The target is a glycosyltransferase family 2 protein from Klebsiella.

Target sequence: MCKVSVIVPVYNVEKYLPECIDSLLKQTFEDVEFIFVNDGSTDLSSNILEKYKELDQRIIIINKTNGGVVTTRPIGLKSATGQYIMFLDSDDTLPPNAIETMYSLANSNNCERLC

Starting minibinder: SMTLYERFFSQSPAVKAYFSENPELSQEEREEFIEEAEEFLELSWDDSYPKAGVSAEEIFDELEEIIEEFIERRRNQ

This is the structural model for those sequences.
Amino acid sequence: MCKVSVIVPVYNVEKYLPECIDSLLKQTFEDVEFIFVNDGSTDLSSNILEKYKELDQRIIIINKTNGGVVTTRPIGLKSATGQYIMFLDSDDTLPPNAIETMYSLANSNNCERLC
Amino acid sequence: SMTLYERFFSQSPAVKAYFSENPELSQEEREEFIEEAEEFLELSWDDSYPKAGVSAEEIFDELEEIIEEFIERRRNQ
């Protein structure tokens, strides 16, 4: 069981996906899994995911038929093993300390829930 | 390592109560119930999420409310 699972829906985002993945691989927090749920992309998104998985074993790819983002997040949750769950849009990035900061705040016992 | 859904179903009070009320269910029938429950959860999931992340326990609280509704619907059918 890892500490944090990051769930990333993916649909036809070949233009943005490398920056998204790079930002996750640069995180200072290491006890993490990255779950990319490929919602039946028809562009190069799937190829990009497979290339990055060869470089980093924390990447998990789930391929499904297209159903929209609402169906994609529950599938990611079904596979997650983390103590904490984060969601990231595939056209977005995280600052290098984002996961470490979230984990430290949540695990400090000063806040049993995040908000 | 157990997935979030496996952890949820193993400790959910509503699921435990349902199986206790129906001890004659075979293992295959219990698995079918879980599969149907998973489908219901997927249809009922609120797609809002906090940017600061969320604990598995907070998710379990939400799932418990949904599974209680699933079980209630089955009793009324």

All structures and outcomes here are a model's predictions, and none has been checked by experiment.

## Step 1: Position 38

What does E38L do in the binder's third helix? The variant ranks level with the starting design. E38 forms a salt bridge with target K78, while leucine finds no lasting partner. New contacts from binder E42 and L43 to target V70 and V69 may offset the loss. The template, meaning the best design so far, changes only when a step beats it.

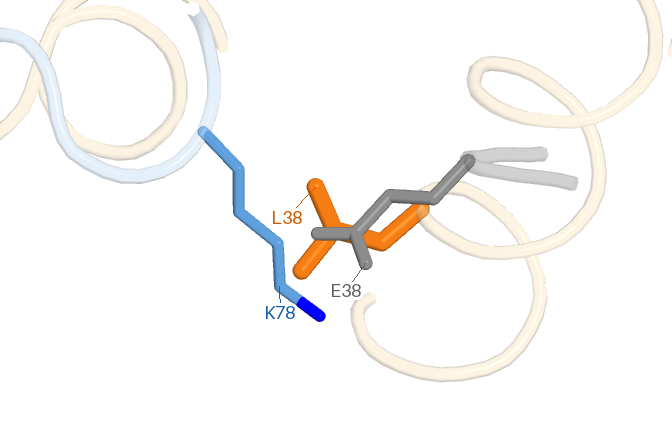
E38L beside target K78, with the old side chain gray, the new one orange and the target blue. Only one of the repeated predictions is pictured each time, with dashes for its possible hydrogen bonds; the text goes by what most predictions agree on, which may be fewer bonds.

## Step 2: Positions 4 and 56

How does the binder take L4F/A56L, in its first and fourth helices? It ranks far lower, and the model cannot place it reliably. Binder L4 and A56 normally make backbone hydrogen bonds to target A80 and Q83, with the leucine also resting on I85. Larger side chains may crowd these close approaches, though either substitution could be responsible.

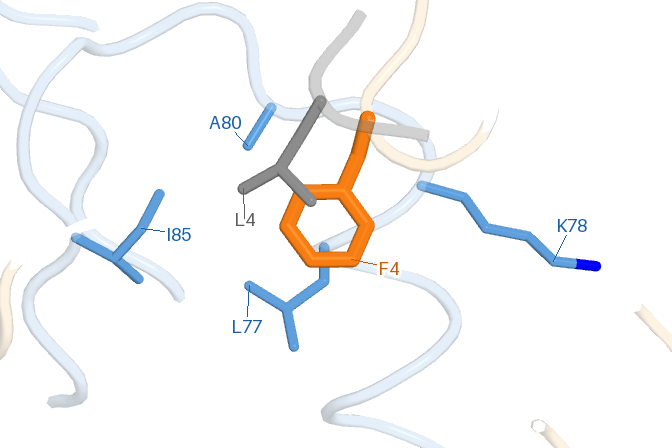
L4F with target L77, K78, A80 and I85.

## Step 3: Positions 59 and 61

What about I59K/D61Q, both in the fourth helix? This pair is predicted to impair binding severely, leaving no trustworthy pose. Binder I59 lies against target I85, whereas D61 has no stable partner. A charge in that greasy contact is the likelier problem, but it is not tested alone.

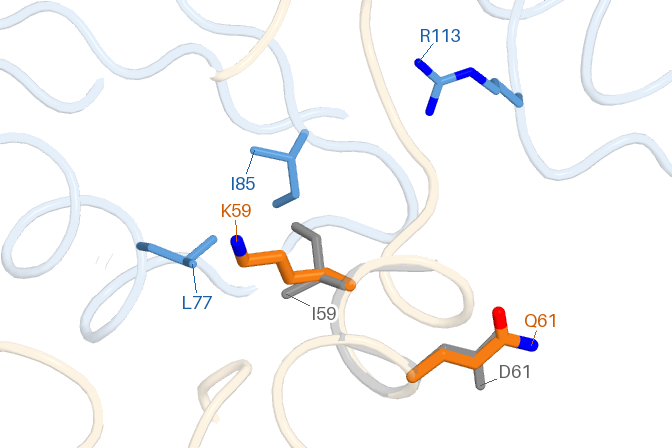
I59K/D61Q near target L77, I85 and R113.

## Step 4: Positions 38 and 47

What happens with E38R/D47E? The design ranks far worse, again without a dependable pose. In the template, binder E38 pairs with target K78, and loop residue D47 pairs with target R73 while touching V70. Arginine might repel K78, and the longer glutamate might fit poorly beside R73.

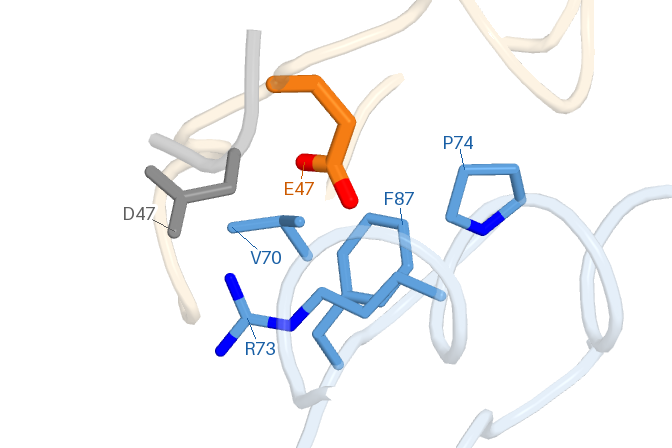
D47E among target V70, R73, P74 and F87.

## Step 5: Positions 43 and 51

Does L43E/K51N help? Yes, it ranks higher and becomes the template. Binder K51, in the loop after the third helix, only grazes target M86. Asparagine hydrogen-bonds to target R73 and lies against F87, with which it also forms a backbone hydrogen bond. Binder D47 and Y49 gain contacts with R73 too.

A neutral residue plausibly suits the neighborhood of an arginine better than lysine does. Position 43 has no persistent target contact before or after, but could still contribute.

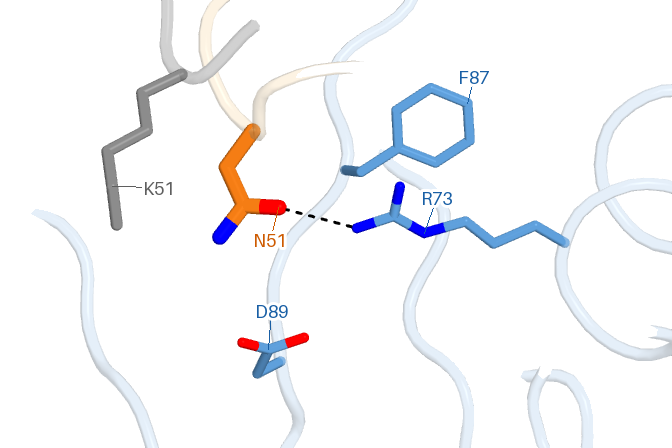
K51N with target R73, F87 and D89.

## Step 6: Positions 52 and 54

How does A52V/V54F fare, in the loop and the short strand after it? It is expected to reduce affinity. Like alanine, binder V52 only brushes the target. F54 keeps the backbone bond to target I85 but moves its side-chain contact from I85 to F87. Binder N51 loses its backbone bond to F87, and I59 leaves I85, suggesting that one or both substitutions unsettle this stretch.

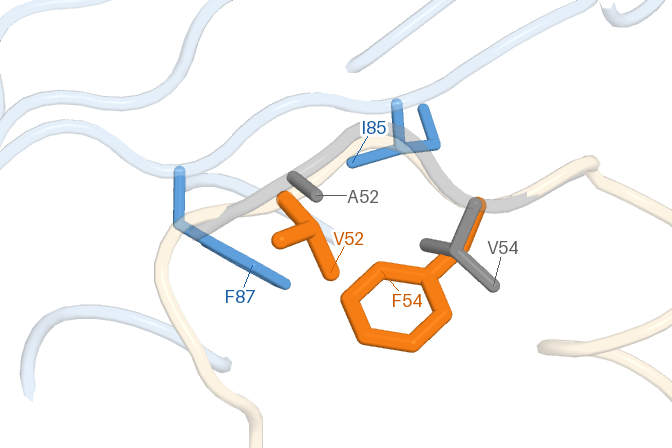
A52V/V54F beside target I85 and F87.

## Step 7: Position 7

Can the first helix accept R7L? No, the variant ranks far lower. Binder R7 hydrogen-bonds to the backbone of the target loop around G82. Leucine cannot do this and merely skims target M1. Although binder L4 gains contact with target A80, this lone substitution suggests that the arginine is an important anchor.

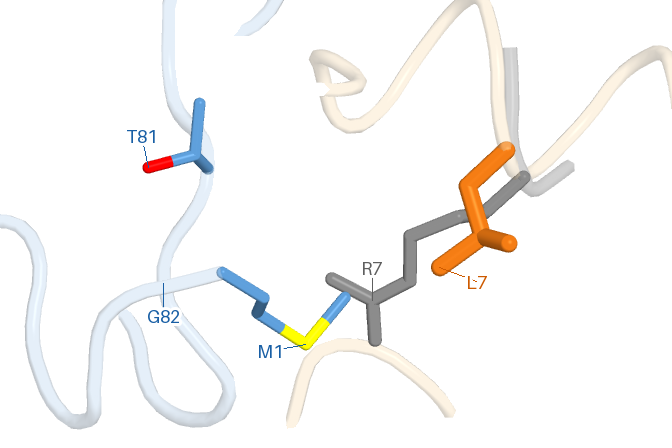
R7L near target M1, T81 and G82.

## Step 8: Position 42

What does E42I bring to the third helix? It is predicted to improve binding and is carried forward. Binder E42 touches target P74 and forms a salt bridge with K78. Isoleucine instead nestles against T71, P74 and I75, and covering this largely nonpolar helical patch appears to be worth more than the charge pair.

Elsewhere, binder S1 reaches target T81, and N51 exchanges its backbone bond to F87 for a hydrogen bond to D89. Binder I59 slips off target I85.

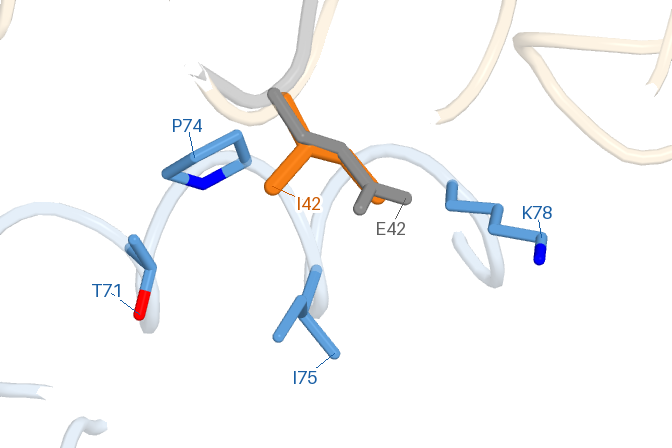
E42I with target T71, P74, I75 and K78.

## Step 9: Positions 5 and 58

Is Y5L/E58F, in the first and fourth helices, an improvement? No, it ranks worse. Leucine touches target L77 and K78 as tyrosine does, and F58 meets target R113 where glutamate has no regular partner. However, binder T3 and R7 lose hydrogen bonds to the backbone of target K78 and T81. The smaller residue at 5 may seat the first helix differently, though F58 cannot be ruled out.

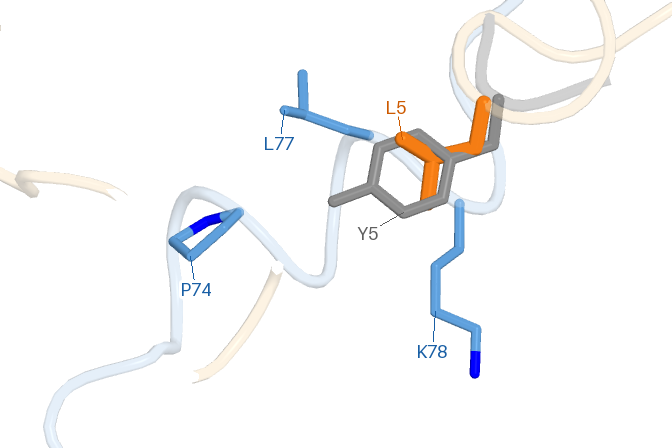
Y5L beside target P74, L77 and K78.

## Step 10: Positions 42 and 45

What follows from I42F/W45Y? The expected affinity falls sharply. Binder F42 reaches the same target residues as isoleucine. In the adjoining loop, W45 spans target P74 and L77, but tyrosine retains only L77. Binder Y5 also loses L77, and D47 loses its salt bridge to target R73. The smaller ring at 45 may be the cause, although F42 could also fit badly.

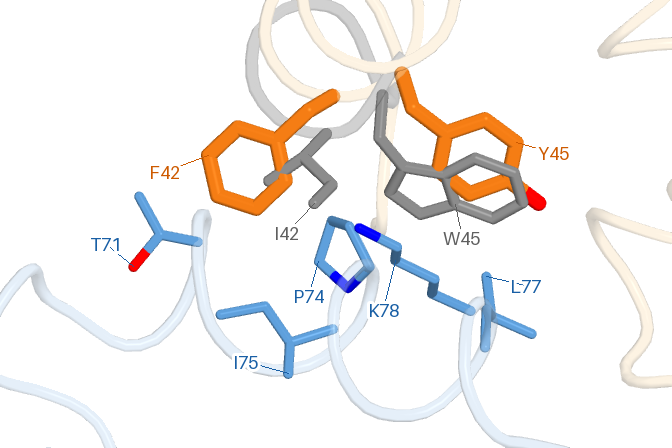
I42F/W45Y against target T71, P74, I75, L77 and K78.

## Step 11: Positions 54 and 55

How does the strand respond to V54A/S55E? The design ranks lower. Binder A54 preserves the backbone bond to target I85 but loses valine's side-chain contact, while E55 touches target Y84 as serine does. Hydrogen bonds from binder R7 to target T81 and from N51 to D89 also disappear. Alanine may simply cover too little of the target's strand.

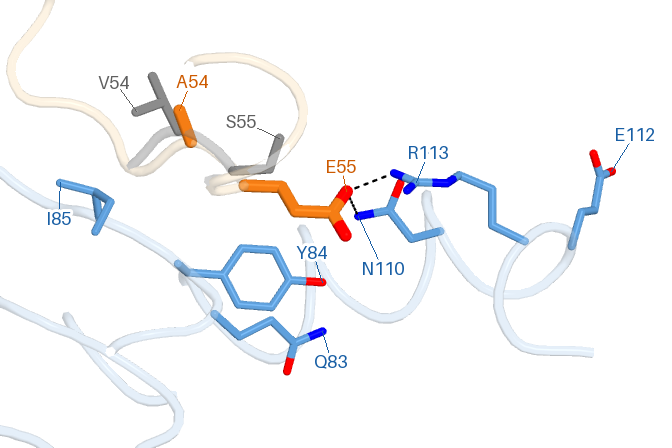
V54A/S55E with target Y84, I85 and nearby residues.

## Step 12: Position 51

What does N51V do to the loop? The ranking hardly moves, so N51 stays. Valine gives up the hydrogen bonds to target R73 and D89 and only grazes F87. Those bonds therefore look dispensable, and the gain in step 5 may owe more to removing lysine, or to L43E.

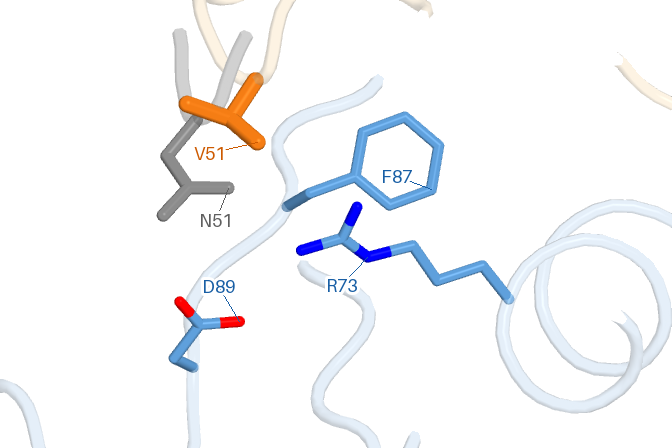
N51V near target R73, F87 and D89.

## Step 13: Position 53

Does G53F, in the strand, make a difference? Very little: it ranks about the same and is not kept. Glycine scarcely meets the target, whereas phenylalanine lies against target V4, Y84, M86, M102, Y103 and A106. Meanwhile, binder N51 loses its contacts with R73, F87 and D89. These changes might cancel, though step 12 makes that explanation doubtful.

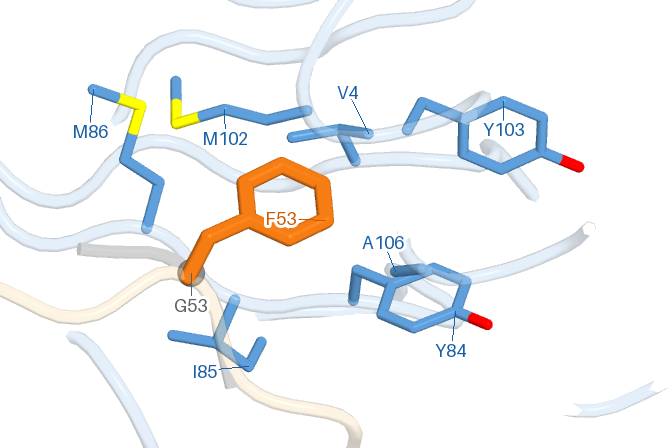
G53F among target V4, Y84, M86, M102, Y103 and A106.

## Step 14: Positions 4 and 55

What is the effect of L4M/S55T? It is predicted to impair binding. Binder M4 keeps leucine's contacts with target A80 and I85 and adds L77, while T55 stays on Y84. Yet binder T3 and R7 lose their hydrogen bonds to the backbone of target K78 and T81, as in step 9. The longer methionine may be nudging the first helix out of place.

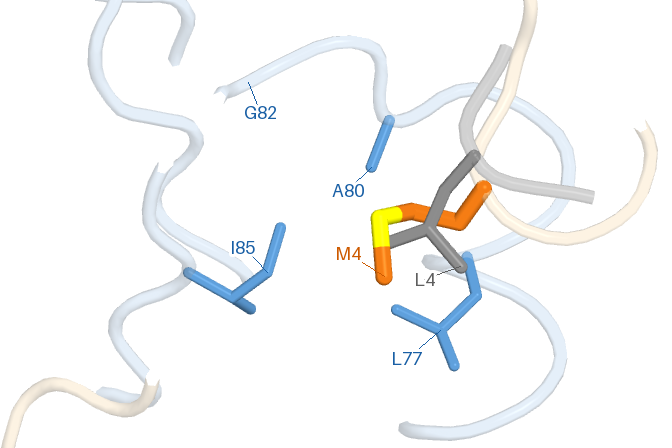
L4M with target L77, A80, G82 and I85.

## Step 15: Positions 5 and 54

Where does Y5F/V54Y land? It ranks better and becomes the template. Binder F5 keeps tyrosine's contacts with target L77 and K78. Y54 holds the backbone bond to target I85 while its side chain shifts from I85 to F87. Binder A52 gains a backbone bond to F87, and D47 touches target V70.

Tighter strand pairing may explain the gain, though neither substitution is tested alone. A similar ring at 54 ranks worse in step 6, so the difference could lie in A52V, tyrosine's hydroxyl or the other changes in the binder.

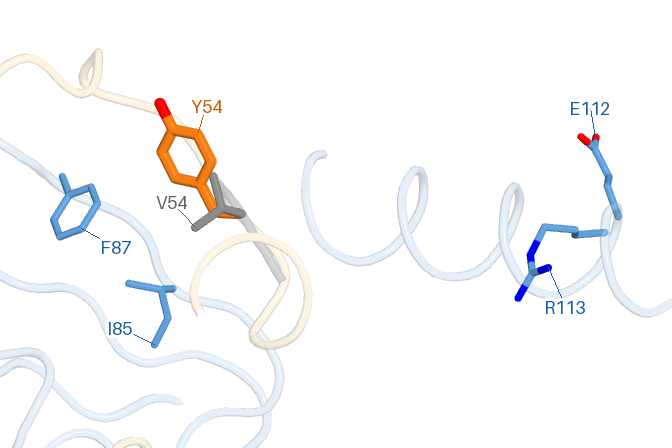
V54Y with target I85, F87, E112 and R113.

## Step 16: Positions 53 and 55

What does G53M/S55T add to the strand? Predicted binding is essentially unchanged, and the template stands. Binder M53 reaches target V4, Y84, M86, M102 and Y103, far beyond glycine's reach, and T55 adds N110 to its Y84 contact. The contacts do not explain why this brings no gain. The result does make L4M the stronger suspect in step 14.

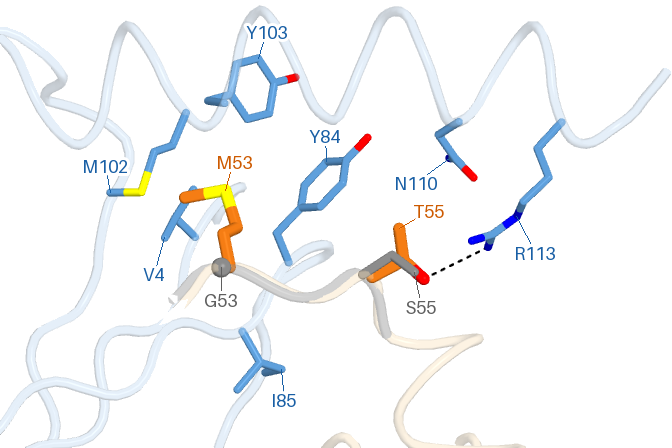
G53M/S55T among target V4, Y84, M102, Y103 and N110.

## Step 17: Position 38

Does E38S matter in the third helix? Hardly, since it ranks alongside the template, which keeps E38. Serine loses the salt bridge to target K78 and forms nothing lasting in its place. Together with step 1, this suggests that the charge pair contributes little.

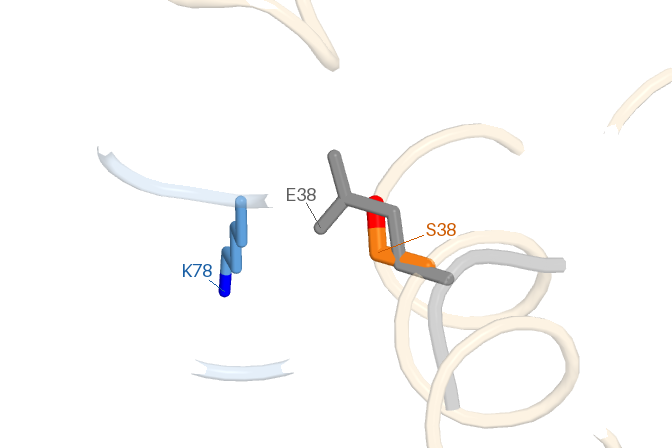
E38S beside target K78.

## Step 18: Positions 5 and 45

How does F5L/W45E compare? It ranks far worse. Binder L5 keeps target K78 but loses L77, and E45 abandons tryptophan's contacts with P74 and L77, only brushing V70. Binder I42 and D47 also lose target T71 and V70, respectively. Stripping both rings from this hydrophobic patch probably costs more than a new salt bridge between binder E58 and target R113 returns.

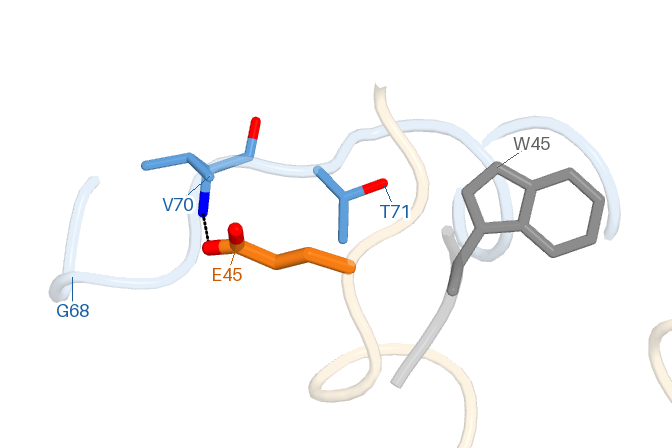
W45E near target G68, V70 and T71, with the old binder laid onto the new pose.

## What the predictions favor

The best design is the one from step 15, carrying Y5F/E42I/L43E/K51N/V54Y. It ranks far higher than the start, and its interface is modelled with confidence.

Final sequence: SMTLFERFFSQSPAVKAYFSENPELSQEEREEFIEEAEEFLIESWDDSYPNAGYSAEEIFDELEEIIEEFIERRRNQ

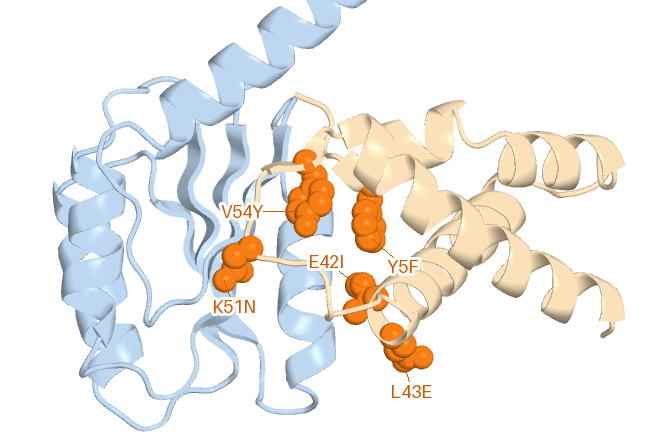
The final complex, with the target pale blue, the binder pale orange and side chains that differ from the start as orange spheres.

The predictions favor hydrophobic cover for the target helix from T71 to K78: isoleucine at binder position 42, tryptophan at 45 and an aromatic ring at 5. Along the target strand at I85 and F87, they favor backbone pairing through binder A52 and position 54, with tyrosine at 54 in the best design. At the target loop from A80 to Q83, they favor keeping binder L4, R7 and A56. Around target R73, the preferred combination is D47 with a neutral residue at 51.

The clearest substitution to avoid is R7L. Replacing W45, enlarging L4 or A56, lengthening D47, shrinking positions 5 or 54, and putting a charge at 59 all look risky, though each is tested only in a pair. Neither the salt bridge from binder E38 nor extra bulk at 53 makes much difference to predicted binding.